# Side-chain swaps in a nanobody against a cupin

The target is a cupin from Pseudomonadota.

Target sequence: MHSLHLLAFSFAACLQPVGLAYAEPAKESHTAVYELEWAQTPFGPEAAPVAGDFTNGQHITYIKFPAGMVTPVHTHSTDYVGVVITGVTRHWLPGKPESKKILPAGSHWAIPANIDHVSECLSGVECVMAIYQDAAFDFVPKAD

Starting nanobody, numbered sequentially along the chain: EVQLVESGGGLVQAGGSLRLSCVASGIINDDLWLAWYRQPPGNERDWVATIYKEVTMYADSVKGRFTVSRDNAKNTLYLQMNSLEPEDTATYYCWDWDRDIWGQGTLVTVSS

Predicted starting complex, target first:
């Protein structure tokens, strides 16, 4: 009885809260490509979550460009890394011709925060990319 | 609370023009991401054009033929559609992304 109280105490004291407004424990998950939840964006591309919520903090997000799409010159407030999943892309900096490298599926790139760049889907089919950011996504276009 | 109402759709022959309007019941200004989408019969809703501040963006299929514009004094978004093709046949919707509000759509039919 006394030993059981000590055991119960240790758990009771730690239990906590944890169960109320707590973050759910990490959970395995499996999502096939045909189960992706695509949402439209006002920027032209569609987005689908991989991890987190791209409107609110750290995330990994699929971005789907229509075939032939070229963005305006723009920046993001946060560094990002991208990986090409399908299609052929280019992610280049105005005034740096060497940055116009063609990136087929399997390629990756990175653009620091507040750096002017253009993204293109060069292929005759849509381009899908995965992007990672430490903070919420934004799109800050520049007028010509 | 804010509502968007599209108008200006109708039947037009290929090569013709139409101007669509999207009137908001609330304020439209430069800080809103405003877009036009279209849904062809039996298909998914496709992006057409977007305006944000002084930046406009267009789907490849409409570049050079369509022009998006905004009149903040009238709380109105416009889509000028020129050189219309039968493939432009769709219900056209305006979207206020910041408020997540869609209009109910206006039908455009382009006959050959």
């Amino acid at each position: 009885m006394h030993s059981l109280h000590l055991l119960a105490f240790s758990f009771a004291a730690c239990l906590q809260p944890v169960g109320l407004a707590y973050a759910e424990p990490a959970k395995e998950s499996h999502t096939a490509v045909y189960e992706l939840e695509w949402a439209q964006t006002p920027f032209g591309p569609e987005a689908a979550p991989v991890a987190g919520d791209f409107t609110n903090g750290q995330h990994i997000t699929y971005i789907k460009f229509p075939a032939g799409m070229v963005t305006p010159v723009h920046t993001h407030s946060t560094d990002y890394v991208g990986v090409v999943i399908t299609g052929v892309t280019r992610h280049w900096l105005p005034g740096k011709p060497e940055s116009k490298k063609i990136l087929p599926a399997g390629s990756h790139w990175a653009i620091p925060a507040n750096i002017d760049h253009v993204s293109e889907c060069l292929s005759g089919v849509e381009c899908v990319m995965a992007i990672y950011q430490d903070a919420a996504f934004d799109f800050v276009p520049k007028a010509d | 609370e804010v509502q968007l109402v599209e108008s200006g759709g109708g039947l037009v022959q290929a090569g013709g023009s139409l101007r669509l309007s999207c009137v908001a019941s609330g304020i439209i200004n430069d800080d809103l991401w405003l877009a036009w989408y279209r849904q062809p019969p039996g298909n998914e809703r496709d992006w057409v054009a977007t305006i944000y501040k002084e930046v406009t963006m267009y789907a490849d299929s409409v570049k050079g033929r369509f022009t998006v514009s905004r009149d903040n004094a009238k709380n109105t978004l416009y889509l000028q559609m020129n050189s219309l093709e039968p493939e432009d046949t769709a219900t056209y919707y305006c979207w206020d992304w910041d408020r997540d509000i869609w209009g109910q759509g206006t039908l455009v039919t382009v006959s050959s």

Every structure and every effect on binding described here is computed, not measured.

## 1. p.Asp100Asn

The swap p.Asp100Asn, in the nanobody's CDR3 loop, is expected to enhance affinity over the starting design. Neither the aspartate nor the asparagine keeps a lasting contact with the target, so contacts do not explain the gain. The amide removes a negative charge while preserving size and polarity, which may influence the loop indirectly. This mutant becomes the best design so far.

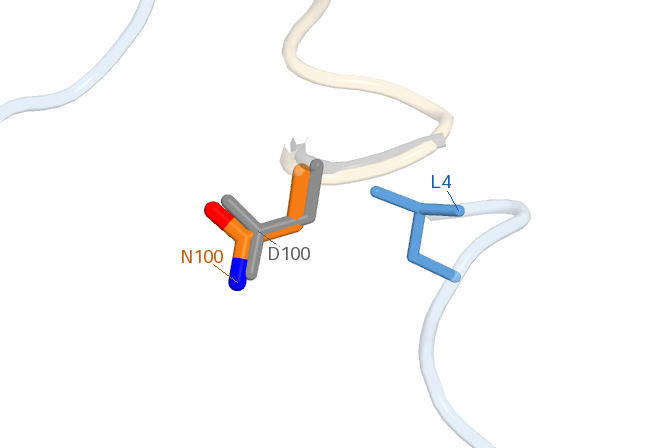
The p.Asp100Asn site with target Leu4, showing the old side chain in gray, the new one in orange and the target in blue. In every panel, a dashed line is a polar contact in that particular model; the description keeps to bonds found in a majority of the models.

## 2. p.Asp98Ile

With p.Asp98Ile, also in CDR3, computed binding goes down sharply. Binder Asp98 has no persistent partner on the target, yet the isoleucine mutant cannot be placed reliably against the cupin. A branched hydrocarbon in place of a carboxylate may disturb the loop that presents binder Trp95 and Trp97, although the contacts cannot confirm this. Asp98 stays.

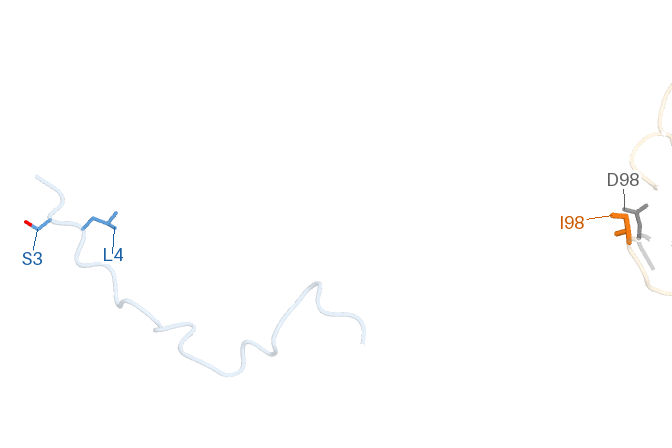
The p.Asp98Ile swap, drawn with target Ser3 and Leu4.

## 3. p.Val55Met

In CDR2, p.Val55Met is predicted to diminish binding greatly. The valine rests against target Pro141 and Ala143, in a loop near the end of the chain. With methionine, no dependable arrangement of the complex emerges. A compact side chain plausibly fits this spot better than a long, flexible one, and the valine is retained.

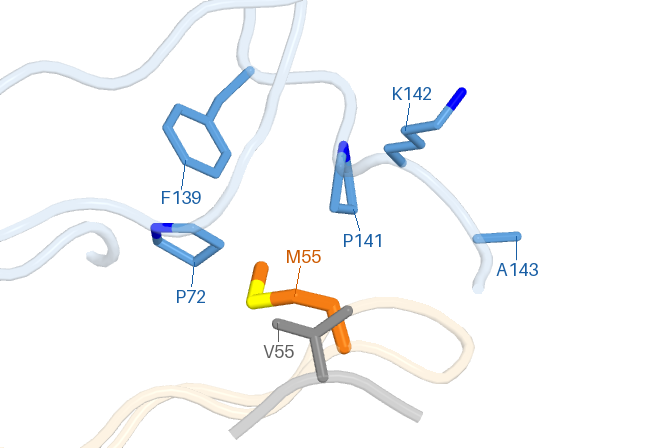
The p.Val55Met swap among target Pro72, Phe139, Pro141, Lys142 and Ala143.

## 4. p.Trp33Met

The modelled interaction gets much weaker with the CDR1 swap p.Trp33Met. The tryptophan spans two target loops, touching Pro42 and Phe43 in one and Phe139 and Pro141 in the other. The mutant's position on the target is uncertain. Methionine is also hydrophobic, but it probably cannot replace the broad, flat indole surface that suits proline and phenylalanine rings. The swap is dropped.

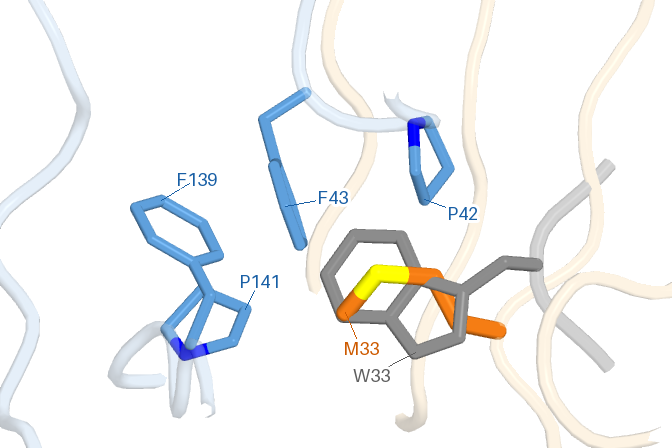
The p.Trp33Met swap with target Pro42, Phe43, Phe139 and Pro141.

## 5. p.Asp98Glu

Back in CDR3, p.Asp98Glu leaves computed binding about where it was. Neither acid engages the target consistently. Set beside the isoleucine mutant, this suggests that position 98 tolerates extra length provided its charge or polarity is preserved. The best design so far keeps Asp98.

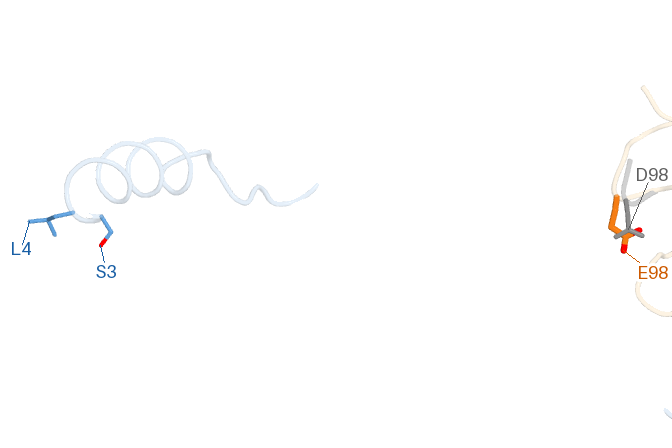
The p.Asp98Glu swap, shown with target Ser3 and Leu4.

## 6. p.Met57Phe

The CDR2 swap p.Met57Phe is expected to reduce affinity. The methionine lies against a nonpolar patch formed by target Phe43, Pro72 and Phe139, whereas the mutant has no well-defined binding geometry. A phenyl ring looks like a chemical match for these partners, but aromatic character alone is apparently not enough. The rigid ring may fit less readily than the pliable methionine. This swap is not adopted.

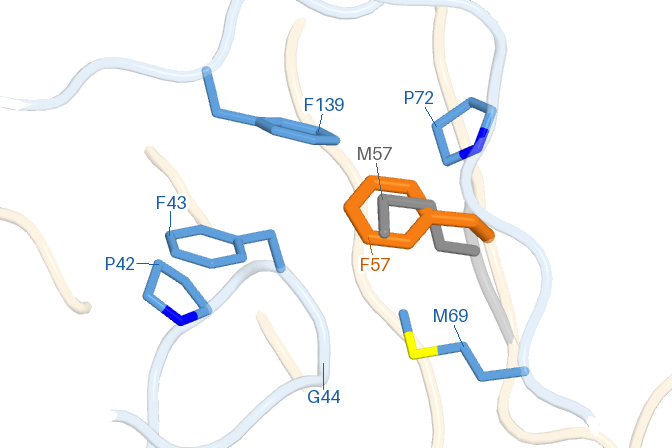
The p.Met57Phe swap with target residues including Phe43, Pro72 and Phe139.

## 7. p.Glu54Lys

Reversing a charge in CDR2, p.Glu54Lys is computed to be strongly unfavorable. In the best design so far the glutamate only grazes target Ala143, and with lysine the nanobody finds no convincing placement. So slight a contact does not account for so large an effect. The positive charge may be poorly tolerated here, but no specific clash is identified. Glu54 remains.

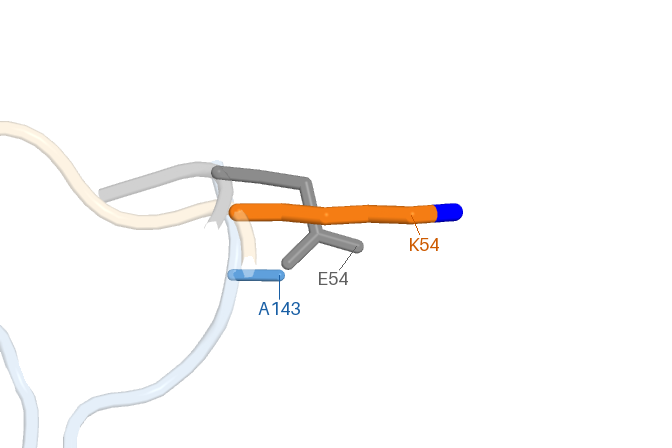
The p.Glu54Lys swap beside target Ala143.

## 8. p.Trp97Phe

Computed binding goes up with p.Trp97Phe in CDR3. Both rings lean on target Pro42, so the smaller one preserves the pairing of an aromatic face with proline. Elsewhere, binder Val55 gains a contact with target Pro72. Trimming the ring may let the nanobody settle a little differently, to the benefit of CDR2. Phe97 joins Asn100 in the best design so far.

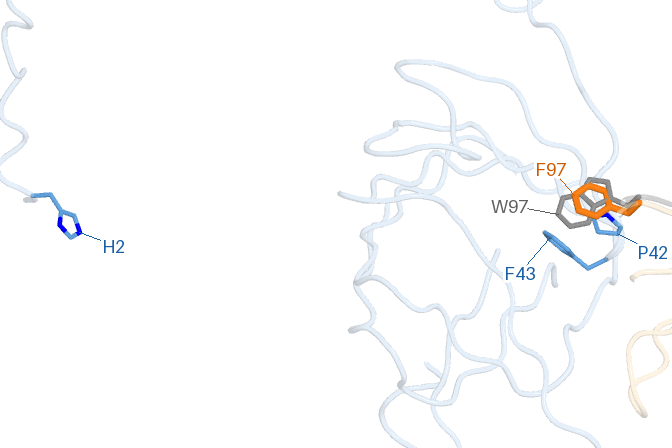
The p.Trp97Phe swap with target His2, Pro42 and Phe43.

## 9. p.Glu54Asp

Shortening the CDR2 acid through p.Glu54Asp has little effect on predicted affinity. Aspartate brushes target Ala143 as lightly as glutamate does. The reach of this side chain seems unimportant, as suits a residue at the rim of the interface. The swap is not carried forward.

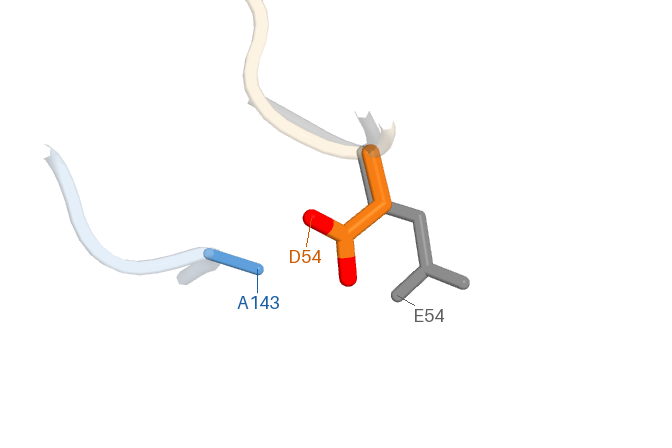
The p.Glu54Asp swap, drawn with target Ala143.

## 10. p.Glu54Gln

The modelled interaction is essentially unchanged by p.Glu54Gln. Glutamine has nearly the shape of glutamate without its charge, and it keeps the same glancing contact with target Ala143. The negative charge therefore appears dispensable, and the lysine result more likely reflects what lysine adds than what it removes. The best design so far retains Glu54.

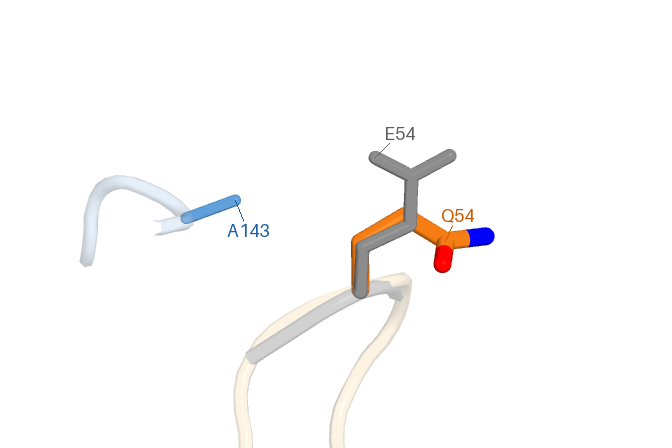
The p.Glu54Gln swap, shown with target Ala143.

## 11. p.Val55Tyr

Introducing a ring into CDR2, p.Val55Tyr is expected to reduce affinity severely. The valine now nestles among target Pro72, Pro141, Lys142 and Ala143, while the tyrosine mutant yields no trustworthy complex. Methionine and tyrosine differ in chemistry but are both larger than valine, which points to limited room or a need for valine's branched shape. Val55 is kept.

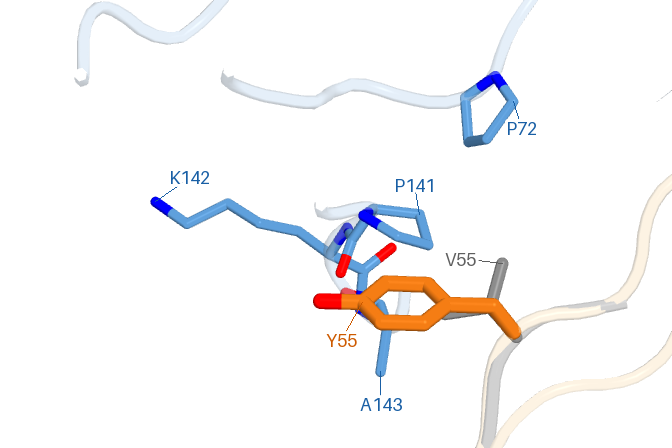
The p.Val55Tyr mutant laid onto the earlier design's pose, with target Pro72, Pro141, Lys142 and Ala143.

## 12. p.Trp33Ile

In CDR1, p.Trp33Ile is predicted to diminish binding. Isoleucine still meets target Pro42 and Phe43 but no longer reaches Phe139 and Pro141. Binder Trp47 also loses touch with target Met69, although binder Glu54 sits more fully against target Ala143. Together with the methionine mutant, this suggests that tryptophan matters because it is wide enough to bridge both loops. Trp33 stays.

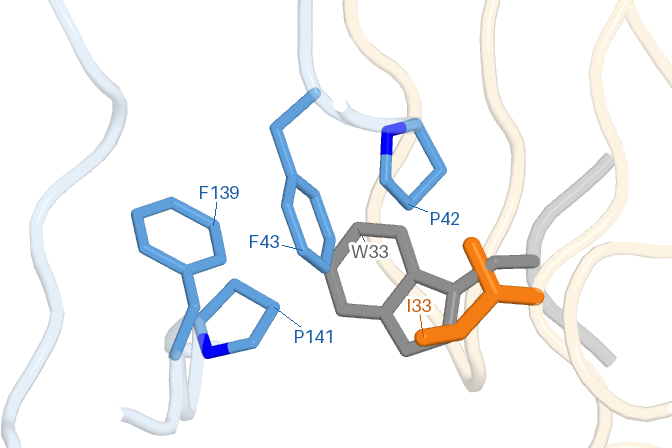
The p.Trp33Ile swap with target Pro42, Phe43, Phe139 and Pro141.

## 13. p.Met57Trp

With p.Met57Trp in CDR2, the modelled interaction gets much stronger. Tryptophan keeps methionine's contacts with target Phe43, Pro72 and Phe139, extends to Pro141, and forms a hydrogen bond to the backbone of Phe43. Meanwhile, binder Trp47 gives up its packing against target Phe43, as does binder Thr50 against target Pro42.

An indole offers a wider surface than a phenyl ring and carries an NH that can donate a hydrogen bond. Either feature could explain why tryptophan is favored where phenylalanine is not. Trp57 enters the best design so far.

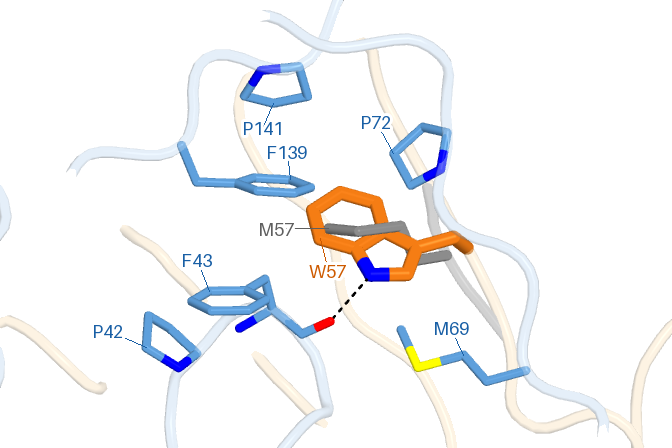
The p.Met57Trp swap, with the old binder laid onto the new pose and target residues including Phe43, Pro72, Phe139 and Pro141.

## 14. p.Tyr52Arg

Computed binding goes down steeply with the CDR2 swap p.Tyr52Arg. Tyrosine lies against target Pro141, which arginine merely skims. Binder Trp47 regains its contact with target Phe43, but this evidently does not compensate. The likely cost is the exchange of nonpolar cover on the proline for a charged group with no apparent partner. The swap is set aside.

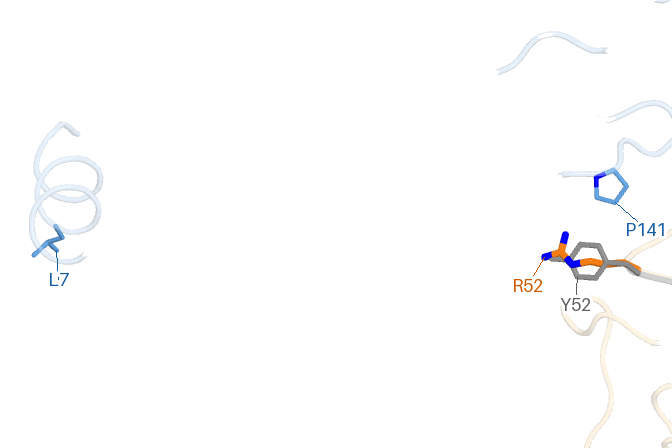
The p.Tyr52Arg swap with target Leu7 and Pro141.

## 15. p.Tyr52Met

At the same position, p.Tyr52Met is computed to be roughly neutral. Methionine maintains the contact that tyrosine makes with target Pro141. This site thus seems to need nonpolar surface against the proline, with or without an aromatic ring or hydroxyl. Tyr52 is retained.

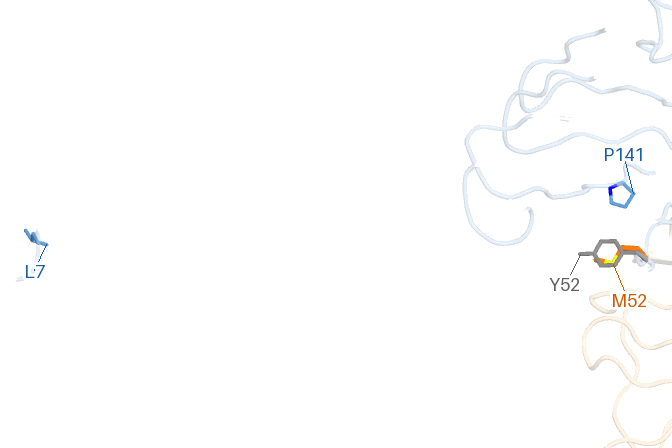
The p.Tyr52Met swap, drawn with target Leu7 and Pro141.

## The resulting design and the target's preferences

The best design overall is the mutant from section 13, p.Met57Trp/p.Trp97Phe/p.Asp100Asn, whose predicted binding is far stronger than that of the starting nanobody.

Final sequence: EVQLVESGGGLVQAGGSLRLSCVASGIINDDLWLAWYRQPPGNERDWVATIYKEVTWYADSVKGRFTVSRDNAKNTLYLQMNSLEPEDTATYYCWDFDRNIWGQGTLVTVSS

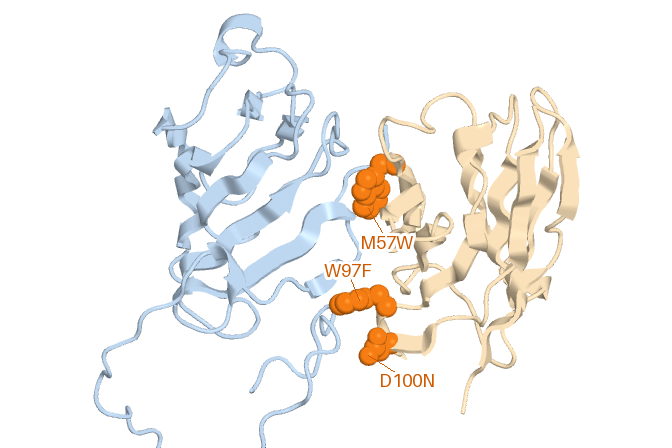
The whole final complex, with the target pale blue, the binder pale orange and the side chains that differ from the start as orange spheres.

The predictions favor a binder that covers the target's loop prolines and phenylalanines (Pro42, Phe43, Pro72, Phe139 and Pro141) with nonpolar side chains of well-matched size. Tryptophan is preferred at binder positions 33 and 57, where each bridges separate target loops and Trp57 adds a hydrogen bond to the target backbone. Phenylalanine is preferred to tryptophan at 97, compact valine suits 55, and either tyrosine or methionine serves at 52.

Other modelled contacts come from positions that no swap tests. Binder Tyr37 hydrogen-bonds to target Gln40 and the backbone of Thr41, and binder Thr50 to the backbone of target Pro42. Binder Trp47, Asp60 and Trp95 supply further packing.

At the margins, the predictions favor asparagine over aspartate at binder position 100, and accept either acid at 98 and an acid or glutamine at 54. They argue against smaller replacements for Trp33, bulkier ones for Val55, phenylalanine at 57, arginine at 52, lysine at 54 and isoleucine at 98.